The target is the flagellar basal body rod protein FlgB from Gammaproteobacteria.

Target sequence: MIEDIGGITSKLVSLALDVASQRQQVIANNIANAQTANFAPQRVRFETLLDDVLTHSVQPNDEEPMAERLGRIRERLQAGELIEASGDNEVKLDLEMARLAENVLRYRALLEGMSKRGSVIKLAITEGK

Starting minibinder: DDDDEKALIEIIRIFLRGIEAAISDPEKARELIEEMEKLIESRDNPDIRESFEEWVEILRPMI

This is the structural model for those sequences.
Amino acid sequence: MIEDIGGITSKLVSLALDVASQRQQVIANNIANAQTANFAPQRVRFETLLDDVLTHSVQPNDEEPMAERLGRIRERLQAGELIEASGDNEVKLDLEMARLAENVLRYRALLEGMSKRGSVIKLAITEGK
Amino acid sequence: DDDDEKALIEIIRIFLRGIEAAISDPEKARELIEEMEKLIESRDNPDIRESFEEWVEILRPMI
């Protein structure tokens, strides 16, 4: 039985990487518009959705696999539906630069996680050694 | 095992939060690392422990 624990791990880390990539683009756009009048900075909303998927079983379809839930989040990401106004009414360049640096560190840590996912896939397949 | 699957997902969730904390709040990051380690140990599964200790070690040098 191929329970997709390794597949879920891979999909989750891959989704987090895609979010980090889109965040990079959004932060770069905020920085590029730091001197644009009336520009409202944007952000990528992900962690709240992930918490809903991972922590709450309030979905009407409890039979739906986690992989399909993550796939729908990926589709929304690709459609730009996770991009929203940050709530700030102006770009704060020093804050955006800090967020950019933070996102680079996040991306690197996630790449390391992706590289480690092979051991989790082996765990899911291996019969006990 | 459904309990192991939930534990794996939760460990990864804490890892993602740990990345965020390591940048902005090192004390919180240390708390999250401890939480990961406790959750890993609670599974009483040496394969899970071995696999996810590597993930803990991604976070540790960040703080």

Every verdict on binding comes from assessing a modelled interface, so structures and outcomes alike are computed, not measured.

How does a candidate with L16P, R17K and D47F compare with the starting design, the first template?

Prediction: It ranks worse, with no reliable pose. In the template, Leu16 grazes target Ala16, Leu50 and Leu110, Arg17 forms a salt bridge with target Asp51, and Asp47 makes no lasting contact. Proline may disrupt the binder's first helix.

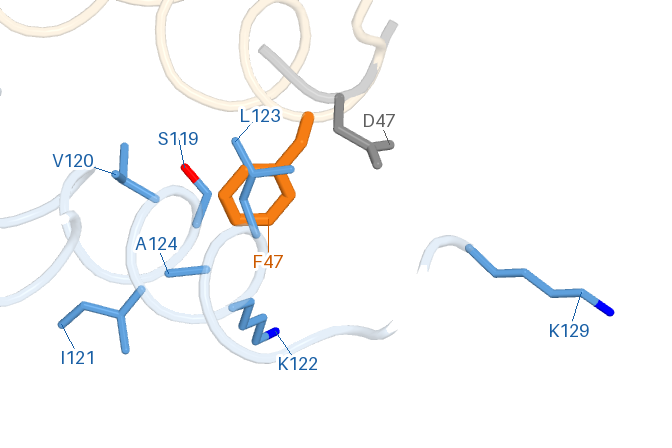
D47F is overlaid on the template's pose near target Val120 and Leu123, with the old side chain gray, the new orange and target residues blue. Each close-up shows one of several predicted models, with close polar atoms joined by dashes; the discussion ignores those that don't recur across predictions.

What about E20L, I23M and F52L?

Prediction: This candidate ranks worse and cannot be placed confidently. Leucine cannot reproduce Glu20's salt bridge to target Arg106, which may matter. Ile23 lies against target Glu102 and Leu105 in the template, while Phe52 has no steady partner.

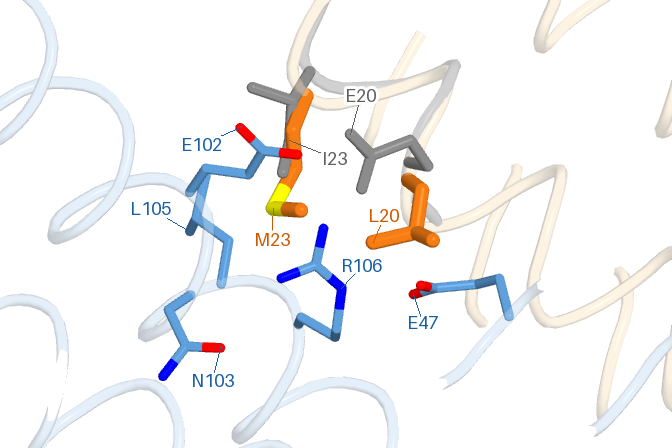
I23M and E20L are overlaid on the template's pose near target Glu102, Leu105 and Arg106.

How do R13D, W55T and I58N fare?

Prediction: They rank worse, leaving the pose uncertain. Aspartate replaces an arginine paired with target Asp51, inviting repulsion. Smaller polar residues also probably lose the packing of Trp55 on target Val13 and Gly113, and of Ile58 on target Ala109.

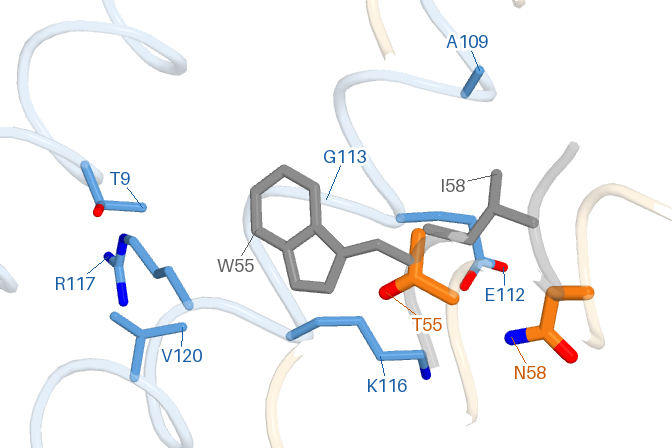
W55T and I58N are overlaid on the template's pose near target Ala109, Gly113 and Lys116.

What follows from L16E, I19P and S51A?

Prediction: The ranking is worse, and no dependable pose emerges. Glu16 brings charge toward a nonpolar patch, and proline may bend the helix where Ile19 meets target Arg106, Ala109 and Leu110. The original Ser51 only brushes the target.

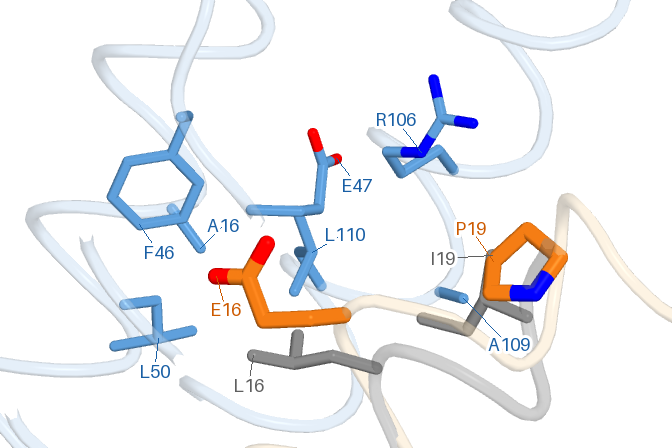
L16E and I19P are overlaid on the template's pose near target Leu50, Arg106 and Leu110.

Where do I19P, S51E and I58Y place a candidate?

Prediction: It ranks worse, its placement unresolved. Proline is again a suspect, though tyrosine might also crowd the site Ile58 occupies against target Ala109, Glu112 and Lys116.

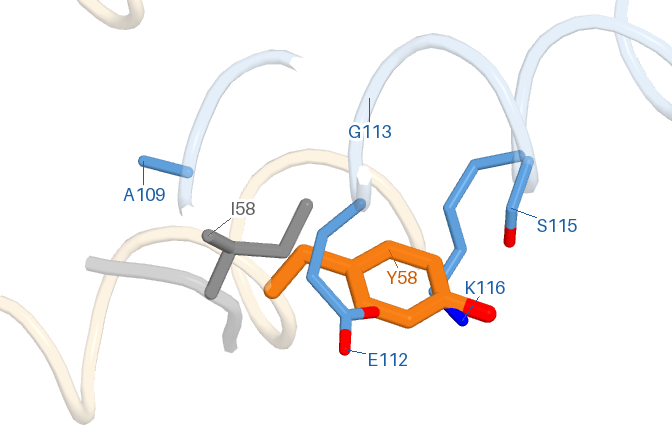
I58Y is overlaid on the template's pose near target Ala109, Glu112 and Lys116.

What happens with F15M and R17D?

Prediction: The pair ranks worse, without a trustworthy pose. Phe15 only skims target Ala109 and Leu110, so the likelier cost is turning Arg17's attraction to target Asp51 into repulsion.

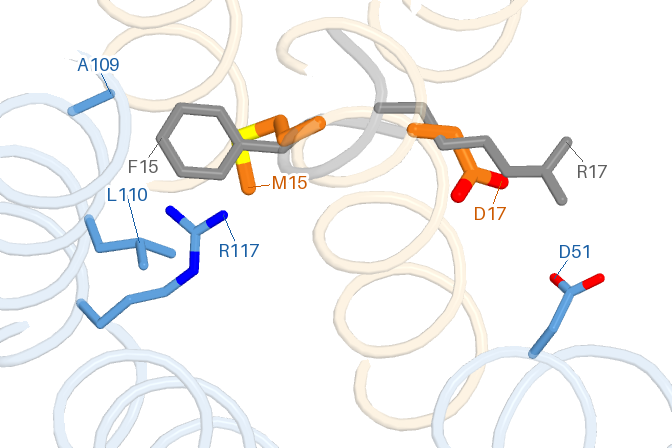
F15M and R17D appear with target Asp51, Ala109 and Leu110.

And with F15L, R17A and I58L?

Prediction: This too ranks worse and lacks a clear pose. Alanine cannot form the bridge to target Asp51, but the two conservative mutations could also contribute.

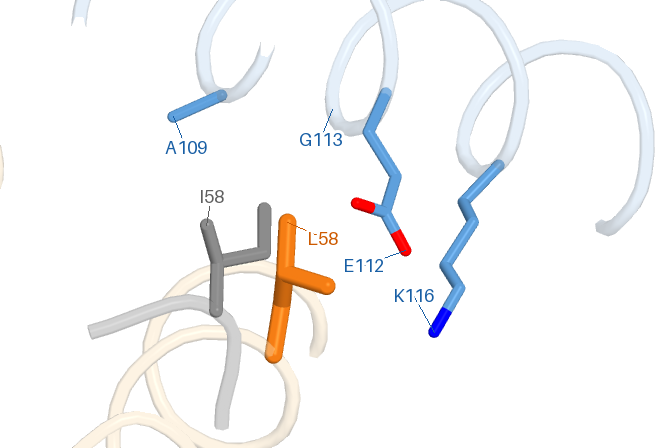
I58L appears with target Ala109, Glu112 and Lys116.

What does R13N do alone?

Prediction: It ranks worse, with no convincing placement. Arg13 both pairs with target Asp51 and rests on target Leu54. Short, polar asparagine plausibly does neither job well.

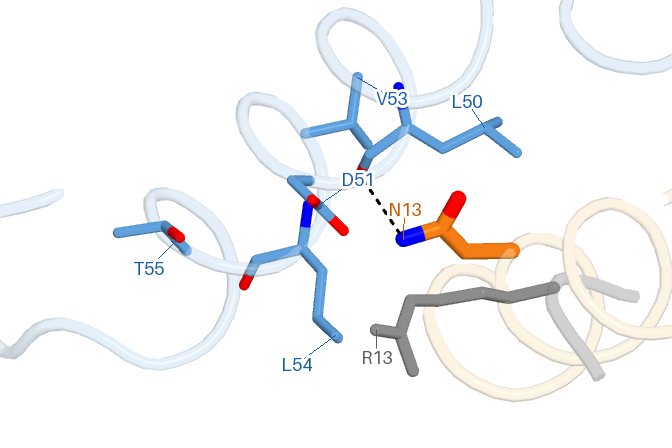
R13N appears with target Asp51, Val53 and Leu54.

How do R13I and L16I compare?

Prediction: They rank better and become the template. The pose shifts, and Ile13 gives up the salt bridge to nestle against target Leu12, Val53 and Leu54. Ile16 packs against target Leu12, Ala16 and Leu50, where leucine's contacts were faint. This surface seems to reward nonpolar packing, although neither mutation is tested alone.

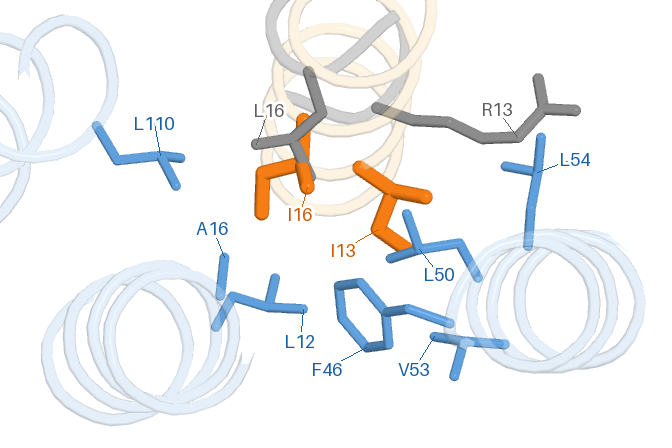
R13I and L16I appear with target Leu12, Leu50, Val53 and Leu54.

What comes of I9M, I14M and E54R?

Prediction: A worse ranking results. Met9 keeps target Ile8 but loses Ile5, and Met14 loses a faint contact with target Leu54. Arg54 still lies against target Lys116, but like charges replace a salt bridge, a plausible penalty.

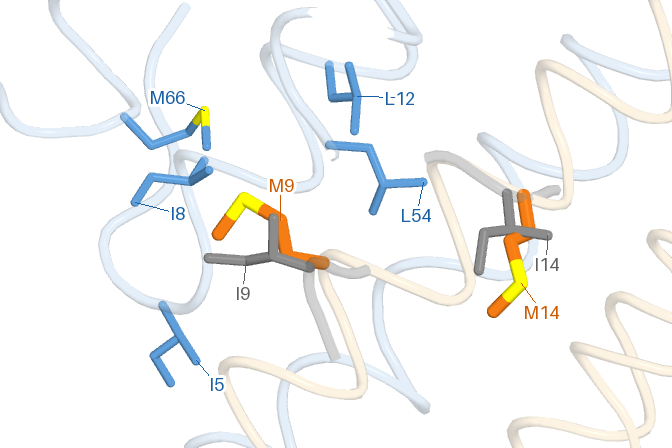
I9M and I14M appear with target Ile5, Ile8 and Leu54.

What is the effect of I23F?

Prediction: It ranks better and is carried forward. Phenylalanine keeps isoleucine's contacts with target Glu102 and Leu105 and adds Arg106. The broad ring probably covers more of these side chains' nonpolar portions.

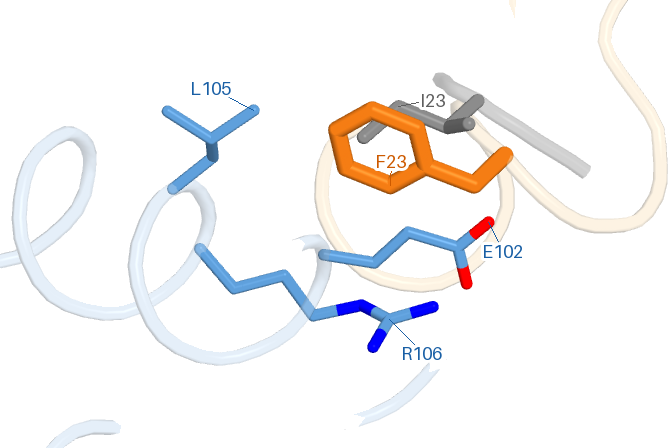
I23F appears with target Glu102, Leu105 and Arg106.

How does a candidate with S51P, F52E and I58K do?

Prediction: It ranks worse. Lys58 gains a salt bridge to target Glu112 but loses isoleucine's packing on Ala109 and Lys116. Pro51 and Glu52 both touch target Val120, yet proline may strain the binder's third helix, and glutamate suits a nonpolar neighbour poorly.

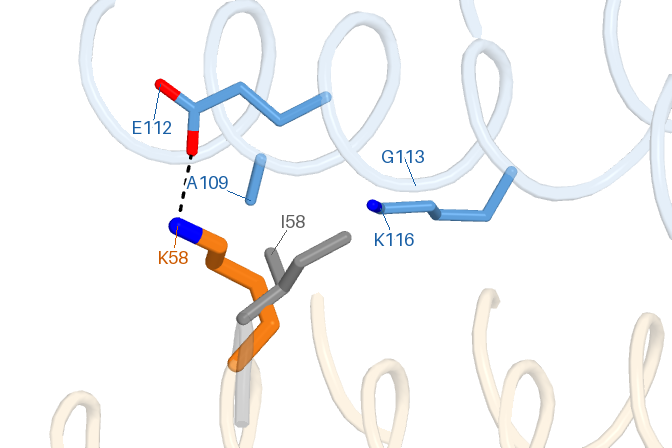
I58K appears with target Ala109, Glu112 and Lys116.

What about D1S, L8S and I16L?

Prediction: This candidate ranks better and takes over as the template. Ser1 removes a negative charge near target Glu127, while Ser8 gives up packing on target Leu123 and Ala124. Leu16 keeps isoleucine's partners, and binder Glu20 gains a salt bridge to target Arg106. Better charge matching may explain the gain.

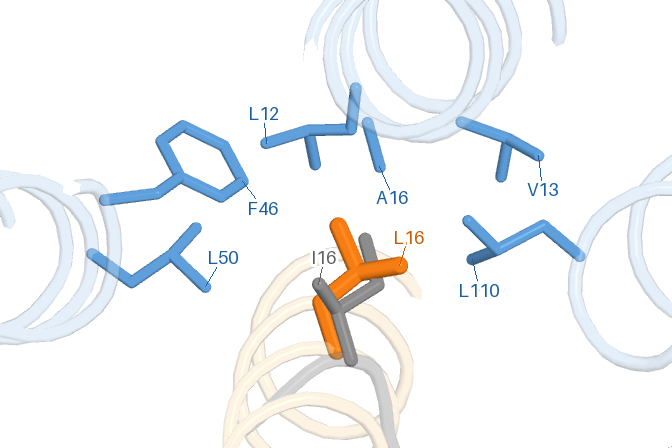
I16L appears with target Leu12, Ala16 and Leu50.

How does E20D fare by itself?

Prediction: It ranks worse. Glu20 bridges to target Arg23 and Arg106 and rests on Phe46. Aspartate keeps the Arg23 bridge but has only a backbone hydrogen bond with Arg106, loses Phe46 and sits near the like charge of target Glu47. It seems too short to span the site.

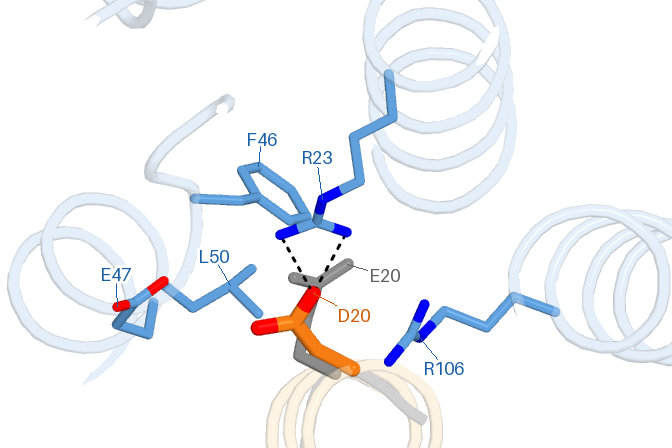
E20D appears with target Arg23, Phe46, Glu47 and Arg106.

What does I19V change?

Prediction: The ranking is about the same, and the template keeps Ile19. Valine preserves the packing on target Arg106 and Leu110 and the backbone hydrogen bond with Arg106, suggesting that isoleucine's extra carbon adds little.

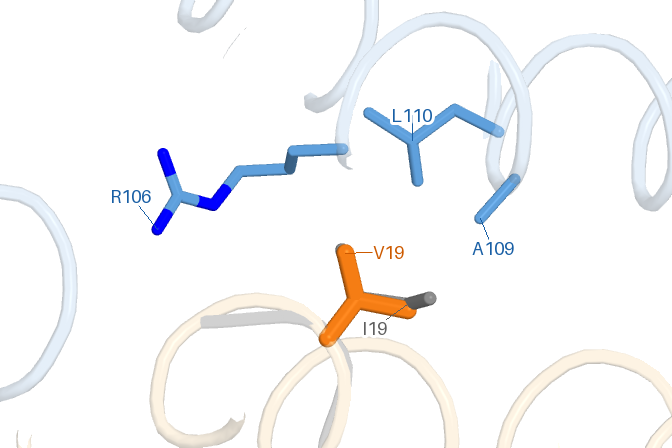
I19V appears with target Arg106, Ala109 and Leu110.

Where do K6R, E20D and S51D lead?

Prediction: The candidate ranks far worse. The pose moves, and Asp20 bridges to target Arg106 but loses Arg23 and Phe46. Asp51 of the binder trades serine's contact with target Val120 for Arg117, while Arg6 merely grazes target Ser57. E20D probably contributes, but the contacts do not explain the size of the drop.

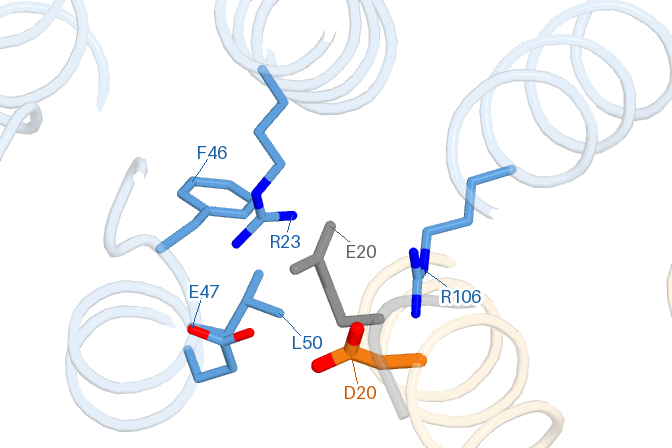
E20D appears with target Arg23, Glu47 and Arg106.

What results from E5D, I12V and N45D?

Prediction: These mutations rank better and join the template. Asp5 has a weaker contact with target Ile5 than glutamate had, Val12 keeps isoleucine's packing on target Thr9 and Leu12, and loop position 45 makes no steady contact either way. The contacts leave this gain unexplained.

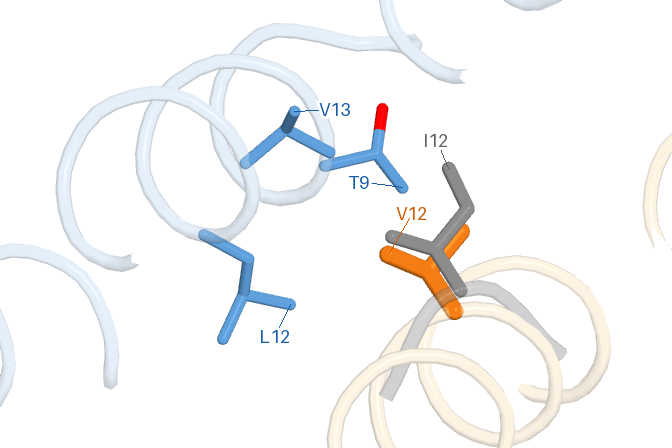
I12V appears with target Thr9, Leu12 and Val13.

How do S8Y, E20D and W55F fare?

Prediction: They rank worse. Tyr8 gains packing on target Ile5 and Val120, but Asp20 loses target Arg106 and Phe46. Phe55 retains target Gly113, Lys116 and Arg117 while missing Val13, which tryptophan reaches. The two shortened side chains may outweigh the added contacts.

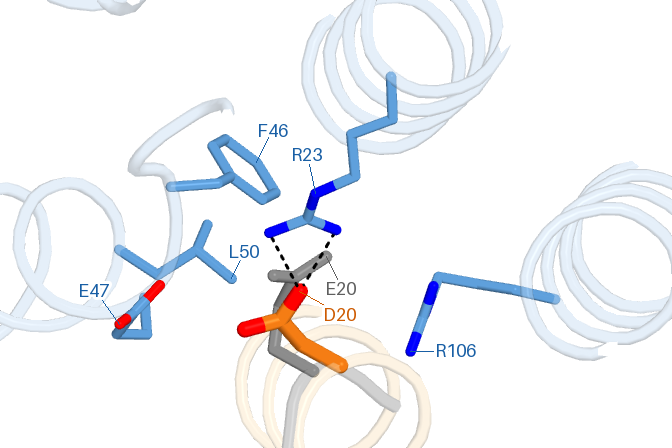
E20D appears with target Arg23, Phe46 and Arg106.

The best design carries D1S, E5D, L8S, I12V, R13I, I23F and N45D. It ranks far better than the start, and its interface is predicted with confidence.

Final sequence: SDDDDKASIEIVIIFLRGIEAAFSDPEKARELIEEMEKLIESRDDPDIRESFEEWVEILRPMI

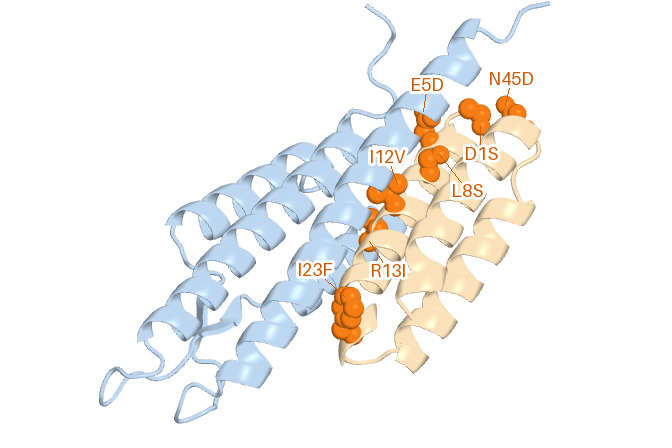
The final complex shows the target in pale blue and the binder in pale orange, with side chains that differ from the start as orange spheres.

Against FlgB, the predictions favor nonpolar residues along the binder's first helix: Val12, Ile13 and Leu16 covering the patch around target Leu12, Leu50 and Leu54, isoleucine or valine at 19 against target Leu110, and Phe23 against target Glu102 and Leu105. They also favor Glu20, long enough to reach both target Arg23 and Arg106.

Other preferences rest only on combined mutations: Arg17 pairing with target Asp51 and, on the third helix, Glu54 pairing with target Lys116, Trp55 reaching target Val13 and Gly113, and Ile58 lying against target Ala109. The predictions argue against asparagine at 13 and aspartate at 20 and, less directly, against helical prolines, like charges facing each other and polar replacements at the nonpolar contacts of positions 16, 55 and 58.